Biochemist: Which surface of the target does the binder cover?

Structural biologist: A stretch of β-sheet, with its neighbouring loops and helices, on RsfS, the ribosomal silencing factor from Bacillota. Nothing here is measured; structures and outcomes alike come from a predictive model.

Biochemist: The target sequence is: MTALELAGKIVSCIDAKKGEDIKLLDVHDRTTLCDYFVIASGSSTPQLRAMADEIDEKLSELGIDARRREGWETADWLLLDYETVIVHLFRGEVREFYSLERLWRDAQEVDISNMVKPN

The starting minibinder is: HPERAMELLFRSPEAWERILRAIERGDGGGIDLARAKRLERRIWDRGISIFFLDPKYRRAEARGDEEEMEEYEERMEELLEELERLLEELERQ

Modelled complex:
Amino acid sequence: MTALELAGKIVSCIDAKKGEDIKLLDVHDRTTLCDYFVIASGSSTPQLRAMADEIDEKLSELGIDARRREGWETADWLLLDYETVIVHLFRGEVREFYSLERLWRDAQEVDISNMVKPN
Amino acid sequence: HPERAMELLFRSPEAWERILRAIERGDGGGIDLARAKRLERRIWDRGISIFFLDPKYRRAEARGDEEEMEEYEERMEELLEELERLLEELERQ
Repeated sequence: MTALELAGKIVSCIDAKKGEDIKLLDVHDRTTLCDYFVIASGSSTPQLRAMADEIDEKLSELGIDARRREGWETADWLLLDYETVIVHLFRGEVREFYSLERLWRDAQEVDISNMVKPN
Repeated sequence: HPERAMELLFRSPEAWERILRAIERGDGGGIDLARAKRLERRIWDRGISIFFLDPKYRRAEARGDEEEMEEYEERMEELLEELERLLEELERQ
């Protein structure tokens, strides 16, 4: 499975749980940490946990487990590290506070229209 | 501590961008790419650890557990020192 295919499945999981402002950043030429960042917002801690649980469940069915998981104590920011793809799920105000997408503001944003449900 | 960690982490993409541009120009012969990759992962892992220790510190503070507060603060300070050293090393690439 390519890193892009993995990122697409993650985006679809987030969308299935009504994640907002989903961004998929291609960072393969900006860092060696991963090929893609997936960044999304949720409106509540139960919603963030539901998004993370969906990702974990669907990828575990494919034999893919996160190398690192952080943030479940407060659930204002959940981090899932799948090596080639790193996922950040934020409550909205926390996302703006950290502004992680500014670290790679010149990174190419991937069109995700084929990974999410139409409006 | 989280604000200082974020400030330090902003230096990593800048250092890495310089390395990649040097390689594109054909000037990358003196660059140890494997070492630079290991440095970047260590930098990121330390930064992430600080970000997720801070809430634990705040919860210990809310409980009045001074012993836990001191343990988390000491750990975050150690990570910040490591983070700064690793960034300086990466920037020398």

Swapped residues are always the binder's, and the partners they touch are the target's. The first mutant has glutamine in place of Ser49, which hydrogen-bonds to Arg68, and tyrosine in place of Arg59, which salt-bridges Glu73. Which way does predicted affinity shift?

Structural biologist: Neither way, so the start remains the current lead. Gln49 only grazes Arg68 and Tyr59 finds no stable partner, suggesting that the old polar links add little.

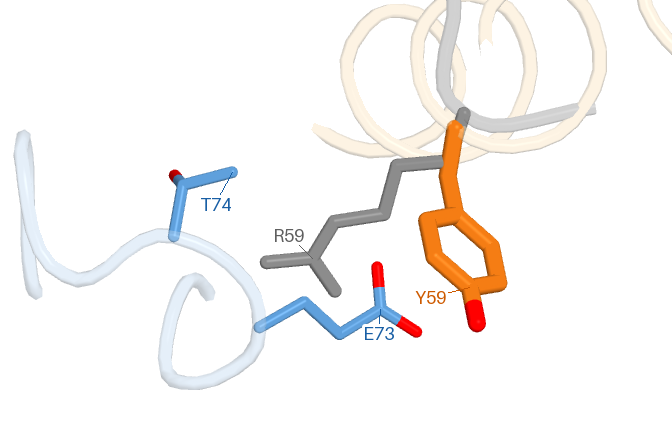
Tyrosine in place of Arg59 near target Glu73 and Thr74, with the old side chain gray, the new one orange and target residues blue. In every panel, a dashed line is a polar contact in that particular model; only those that persist from model to model count as bonds in the text.

Biochemist: Next is leucine in place of Phe51, which rests on Trp77 and Tyr98, with isoleucine in place of Pro55, which brushes Thr74. Is modelled binding enhanced?

Structural biologist: Yes, greatly, and this becomes the current lead. Leu51 keeps both partners, while Ile55 reaches Thr74, Asp76, Trp77 and Tyr98. Binder Asp54 gains a hydrogen bond to Tyr98. Covering the aromatic rings and removing a helix-straining proline probably help, though neither swap is isolated.

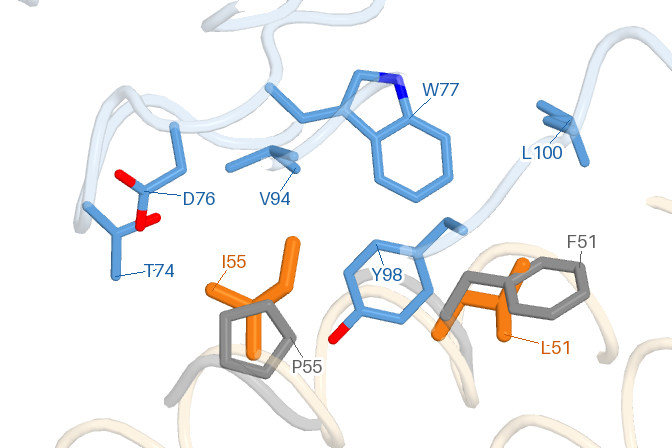
Leucine in place of Phe51 and isoleucine in place of Pro55 by target Trp77 and Tyr98, with the old binder overlaid on the new pose.

Biochemist: Consider tyrosine in place of Phe10, which touches Leu103, and alanine in place of Glu40, which hydrogen-bonds to Thr31 and Thr32. Harmful or helpful?

Structural biologist: Harmful, the model says. Tyr10 adds a hydrogen bond to the Ser99 backbone, but Ala40 cannot bond to the threonines, plausibly the greater cost.

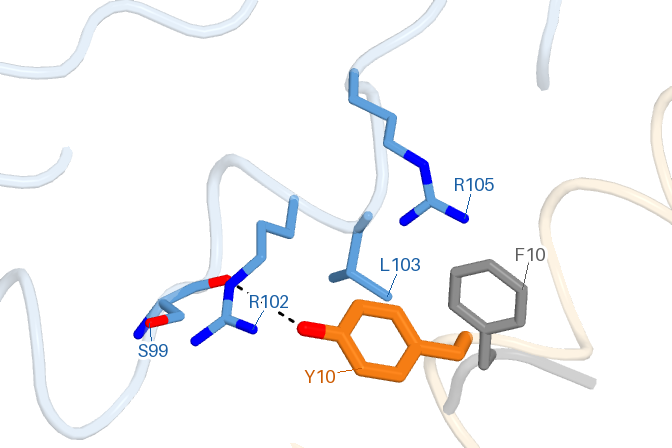
Tyrosine in place of Phe10 near target Ser99, Arg102 and Leu103.

Biochemist: Take histidine in place of Trp16, which lies against Thr32, and valine in place of Trp44, which contacts Leu33, Phe37, Leu100, Leu103 and Trp104. How does predicted affinity change?

Structural biologist: It falls. His16 just skims Arg30, and Val44 retains only Leu33. Valine is probably too small for that hydrophobic pocket.

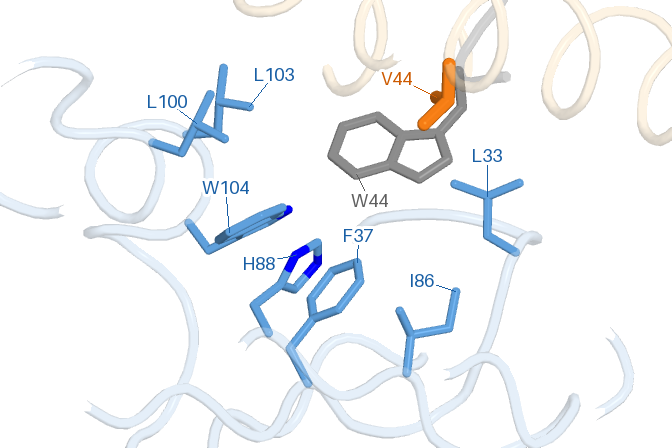
Valine in place of Trp44 among target Leu33, Phe37, Leu100 and Trp104.

Biochemist: Might tryptophan in place of Met6, which sits on Leu100 and Leu103, plus glutamine in place of Trp16, by Thr32, bind more poorly?

Structural biologist: Yes, poorer binding is expected. Trp6 keeps both leucines and adds Trp77 and the Tyr98 backbone, while Gln16 hardly reaches Arg30. Binder Leu9, Asp54 and Ile55 lose contacts, so the bulky ring may unsettle nearby packing.

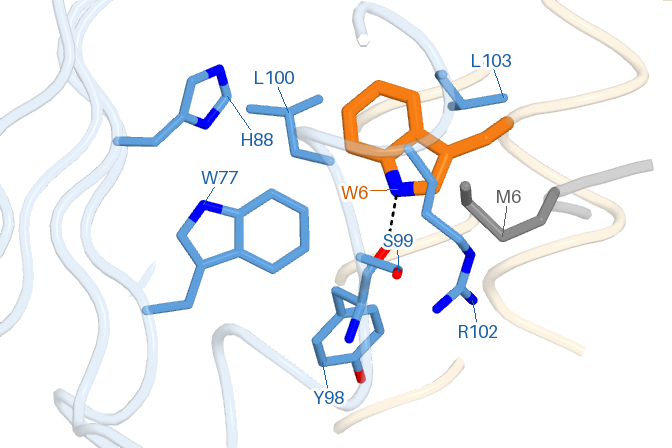
Tryptophan in place of Met6 near target Trp77, Tyr98, Leu100 and Leu103.

Biochemist: Does lysine in place of Leu51, on Trp77 and Tyr98, with tyrosine in place of Arg59, now salt-bridged to Asp76, compromise predicted binding?

Structural biologist: It does. Lys51 still touches both rings and Tyr59 hydrogen-bonds to Asp76, but the binder shifts, pulling its Met6 off the target's leucines. A charge may be unwelcome in that greasy spot, and the salt bridge is gone too.

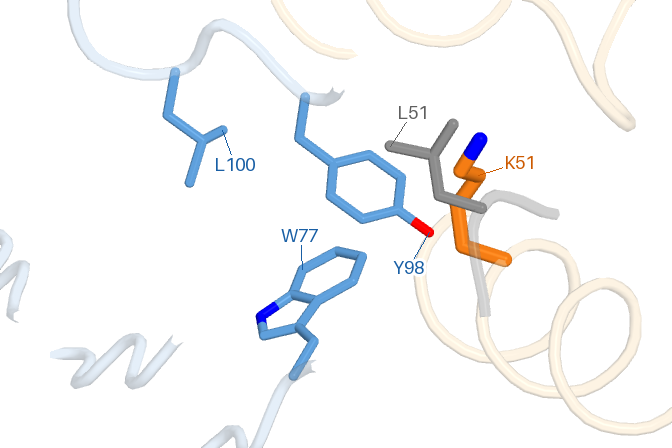
Lysine in place of Leu51 beside target Trp77, Tyr98 and Leu100.

Biochemist: Where does computed affinity go with leucine in place of Pro2, touching Tyr98, and tryptophan in place of Leu9, touching Leu103?

Structural biologist: Downward. Leu2 adds Phe97 and Trp9 adds Leu100, but binder Met6 loses both leucines, perhaps crowded out by the tryptophan.

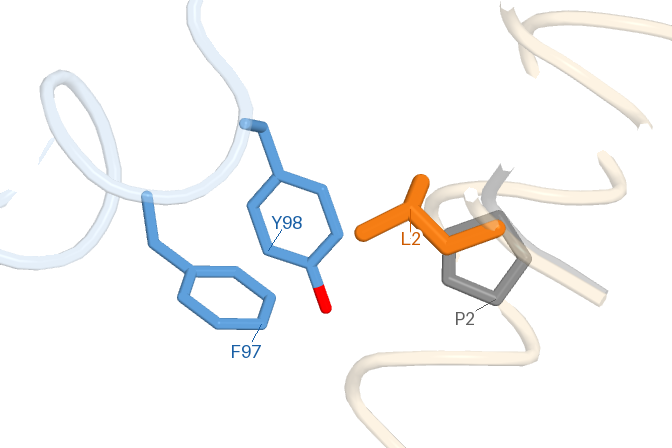
Leucine in place of Pro2 near target Phe97 and Tyr98.

Biochemist: Now tyrosine in place of Trp44, in the hydrophobic pocket, and phenylalanine in place of Asp45, salt-bridged to Arg68. Is predicted binding enhanced?

Structural biologist: Yes, and this becomes the current lead. Tyr44 keeps Leu33, Phe37 and Trp104 and hydrogen-bonds to His88. Phe45 lies against Arg68, Leu79 and Asp81, and binder Ile48 gains Leu79 and Leu100. Burying more of the sheet may outweigh an exposed salt bridge.

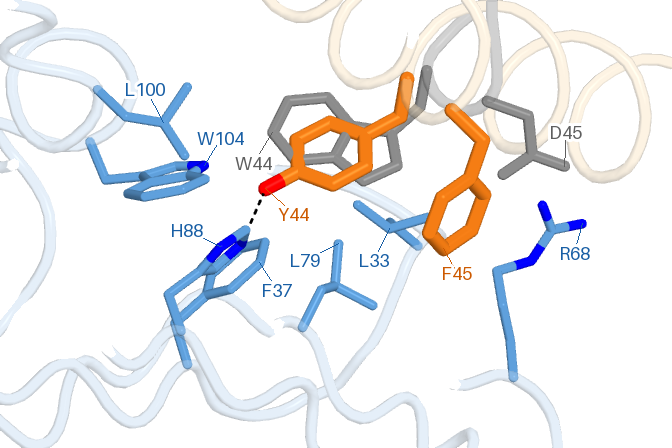
Tyrosine in place of Trp44 and phenylalanine in place of Asp45 near target Phe37, Arg68, Leu79 and His88.

Biochemist: Is glutamine in place of Phe52, which covers Glu70, Gly71 and Trp77, with arginine in place of Asp54, hydrogen-bonded to Tyr98, harmful or helpful?

Structural biologist: Very harmful, by prediction. Gln52 bonds to the Trp77 backbone but leaves Glu70 and Gly71. Arg54 cannot accept a hydrogen bond as aspartate does, and scarcely meets Tyr98. Either loss could matter.

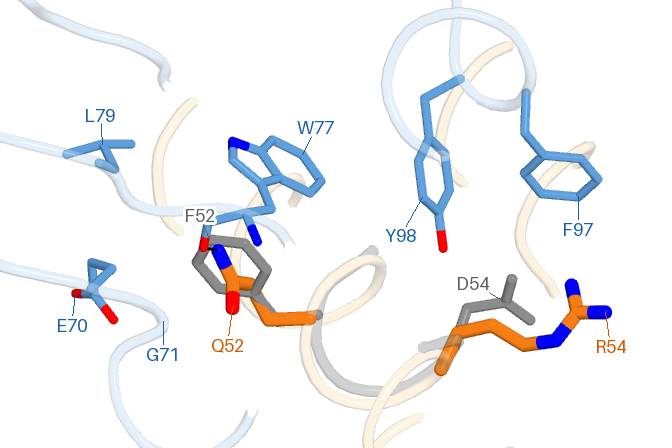
Glutamine in place of Phe52 and arginine in place of Asp54 near target Glu70, Trp77 and Tyr98.

Biochemist: Describe predicted affinity with methionine in place of Ser12, which has no stable partner, and histidine in place of Phe52, on Glu70, Gly71 and Trp77.

Structural biologist: It rises, and both swaps enter the current lead. Met12 only brushes Leu33. His52 stays against Glu70 and Trp77 and bonds to the Trp77 backbone. Combining a flat ring with a polar group may suit this edge of the sheet.

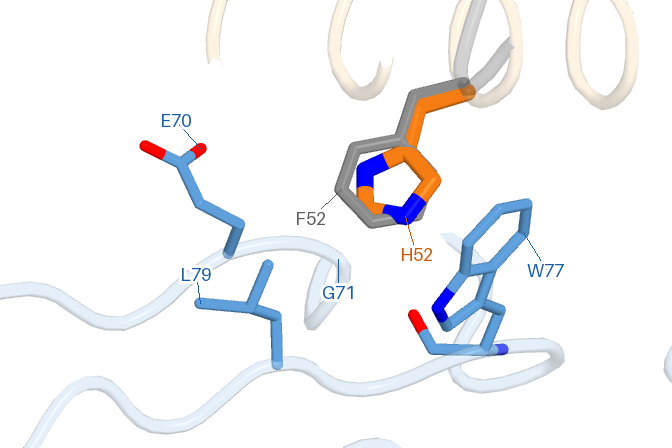
Histidine in place of Phe52 beside target Glu70, Gly71 and Trp77.

Biochemist: Should we expect poorer binding from tryptophan in place of Tyr44, bonded to His88, and aspartate in place of Phe45, on Arg68, Leu79 and Asp81?

Structural biologist: Yes, that is the prediction. Trp44 touches more of the pocket and Asp45 regains its salt bridge, but Leu79 loses the phenyl ring and binder Ile48 leaves Leu100. This again suggests that packing here outweighs charge pairing.

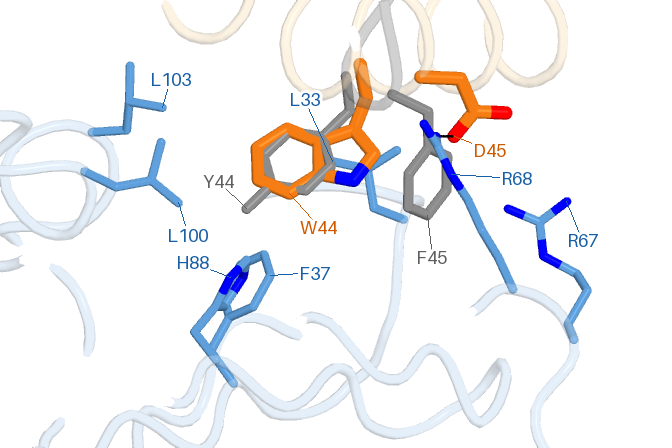
Tryptophan in place of Tyr44 and aspartate in place of Phe45 near target Phe37, Arg68 and His88.

Biochemist: Try arginine in place of Lys37, against Thr32, and alanine in place of Arg41, which touches Leu33 and pairs with Asp81 close to Arg67 and Arg68. Is modelled binding compromised?

Structural biologist: No, it roughly matches the current lead, which stays. Arg37 keeps Thr32, and Ala41 just grazes Leu33. Losing the salt bridge may be offset by less repulsion from the target's arginines.

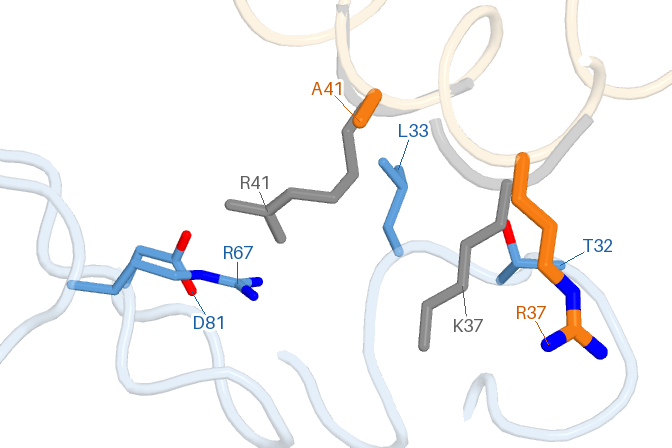
Arginine in place of Lys37 and alanine in place of Arg41 near target Thr32, Leu33, Arg67 and Asp81.

Biochemist: Which way does isoleucine in place of Glu40, the partner of Thr31, Thr32 and Leu33, move predicted affinity?

Structural biologist: Down. Ile40 keeps only Leu33. This lone swap points to the value of hydrogen bonds to the threonine loop.

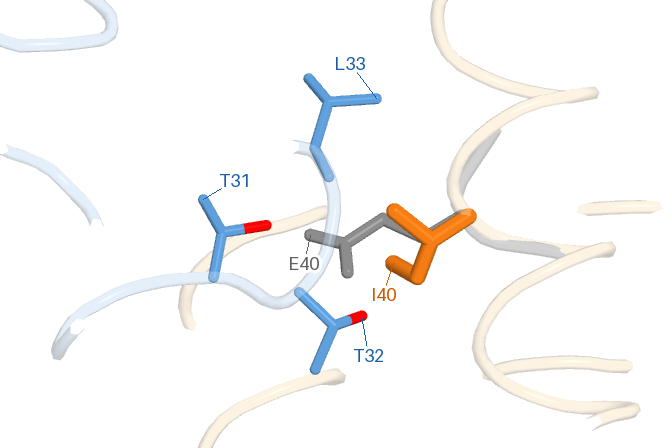
Isoleucine in place of Glu40 beside target Thr31, Thr32 and Leu33.

Biochemist: Does glutamate in place of Asp54, bonded to Tyr98, enhance computed binding?

Structural biologist: No, it diminishes it. Glu54 touches Tyr98 without the hydrogen bond. The charge is unchanged, so the extra carbon probably misplaces the carboxylate.

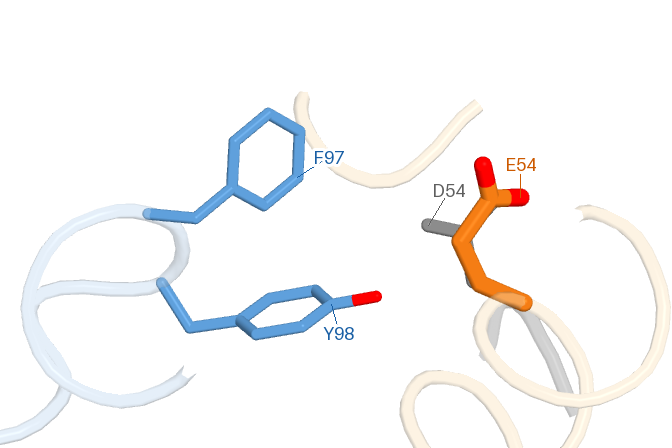
Glutamate in place of Asp54 near target Phe97 and Tyr98.

Biochemist: And glutamate in place of Met6, on Leu100 and Leu103, with glutamine in place of Glu40, at the threonine loop: harmful or helpful?

Structural biologist: Predicted to be harmful. Glu6 salt-bridges Arg102 but abandons the leucines. Gln40 bonds to Thr31 and the Thr32 backbone, but misses the Thr32 side chain. Both may contribute.

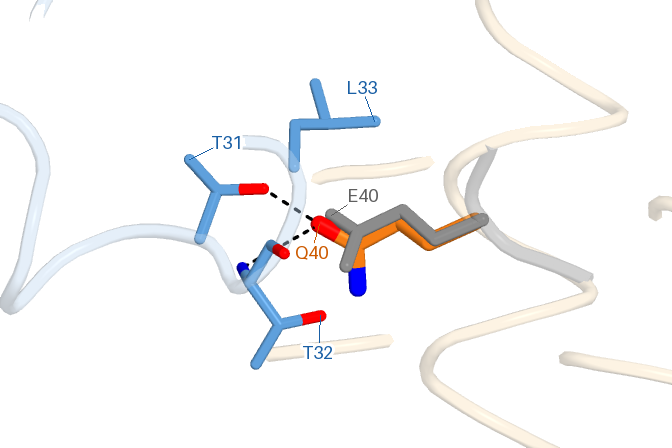
Glutamine in place of Glu40 beside target Thr31, Thr32 and Leu33.

Biochemist: What happens to predicted affinity with methionine in place of Trp16, which rests on Thr31 and Thr32?

Structural biologist: It rises, and this becomes the current lead. Met16 only skims Arg30 and Thr32, so the contacts don't explain the gain.

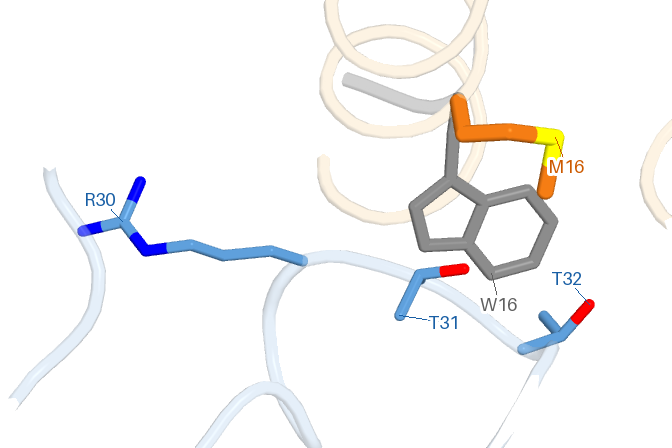
Methionine in place of Trp16 near target Arg30, Thr31 and Thr32.

Biochemist: Might phenylalanine in place of Tyr44, which contacts Leu33 and Phe37 and bonds to His88, bind more poorly?

Structural biologist: No, similar binding is expected, and tyrosine stays. Phe44 rests on Leu33 and Trp104, so the ring seems to matter more than the hydrogen bond.

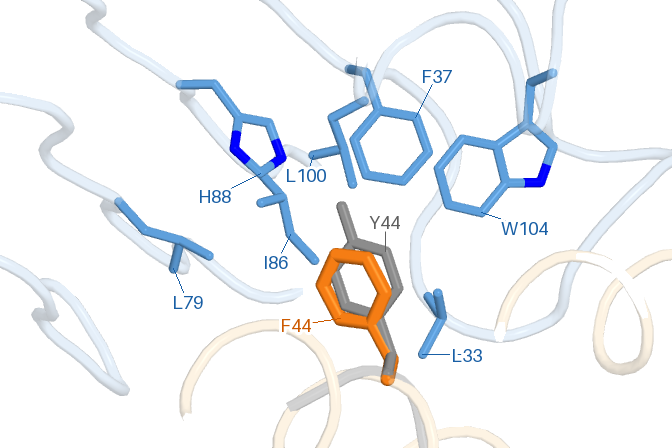
Phenylalanine in place of Tyr44 among target Leu33, Phe37, His88 and Trp104.

Biochemist: Does proline in place of Leu20, which brushes the loop from Asp29 to Thr32, with methionine in place of His52, bonded to the Trp77 backbone, compromise predicted binding?

Structural biologist: Yes. Pro20 has no stable partner and may distort its helix. Met52 touches Glu70, Gly71 and Trp77 but lacks the hydrogen bond.

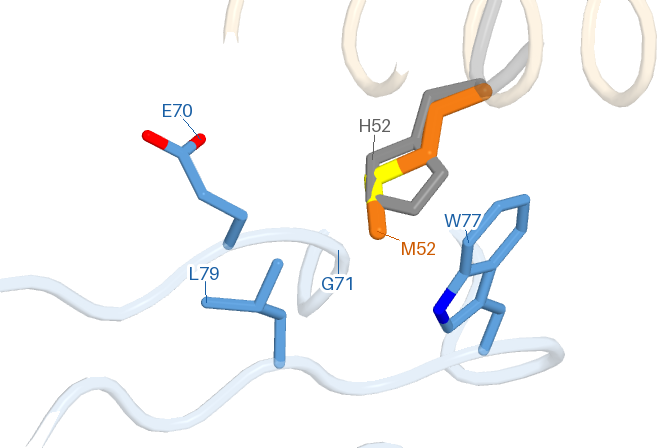
Methionine in place of His52 near target Glu70, Gly71 and Trp77.

Biochemist: Which design comes out best?

Structural biologist: The one that has gained Met12, Met16, Tyr44, Phe45, Leu51, His52 and Ile55. It is predicted to bind far better than the start, with a confidently modelled interface. Its sequence is: HPERAMELLFRMPEAMERILRAIERGDGGGIDLARAKRLERRIYFRGISILHLDIKYRRAEARGDEEEMEEYEERMEELLEELERLLEELERQ

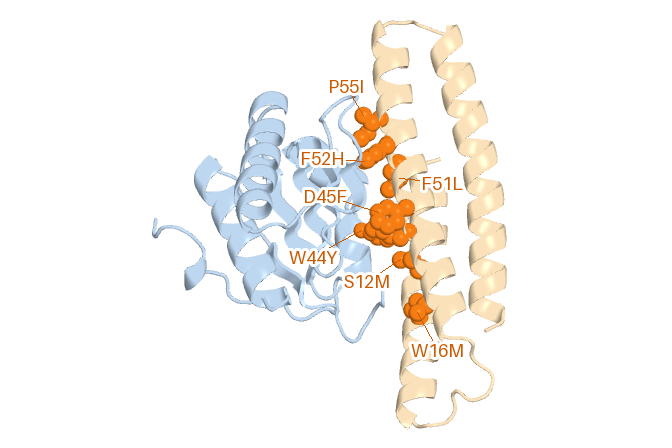
The final complex, with the target pale blue, the binder pale orange and side chains that differ from the start as orange spheres.

Biochemist: So what does this target want from a binder?

Structural biologist: The predictions favor a hydrophobic core with well-placed hydrogen bonds around it. On the binder's second helix, that means tyrosine or phenylalanine at 44 by target Leu33, phenylalanine at 45 over Arg68 and Leu79, and aliphatic side chains at 48, 51 and 55 around Trp77 and Tyr98. On the first helix, binder Met6, Leu9 and Phe10 cover target Leu100 and Leu103, and methionine beats tryptophan at 16. For hydrogen bonds, they favor binder Glu40 to the threonine loop, Asp54 to Tyr98 and His52 to the Trp77 backbone.

They argue against a nonpolar residue at binder position 40 or a longer one at 54. Less certainly, since these swaps came in pairs, they discourage a small residue at 44, charge at 6, 45 or 51, tryptophan at 6 or 9, and proline within a helix.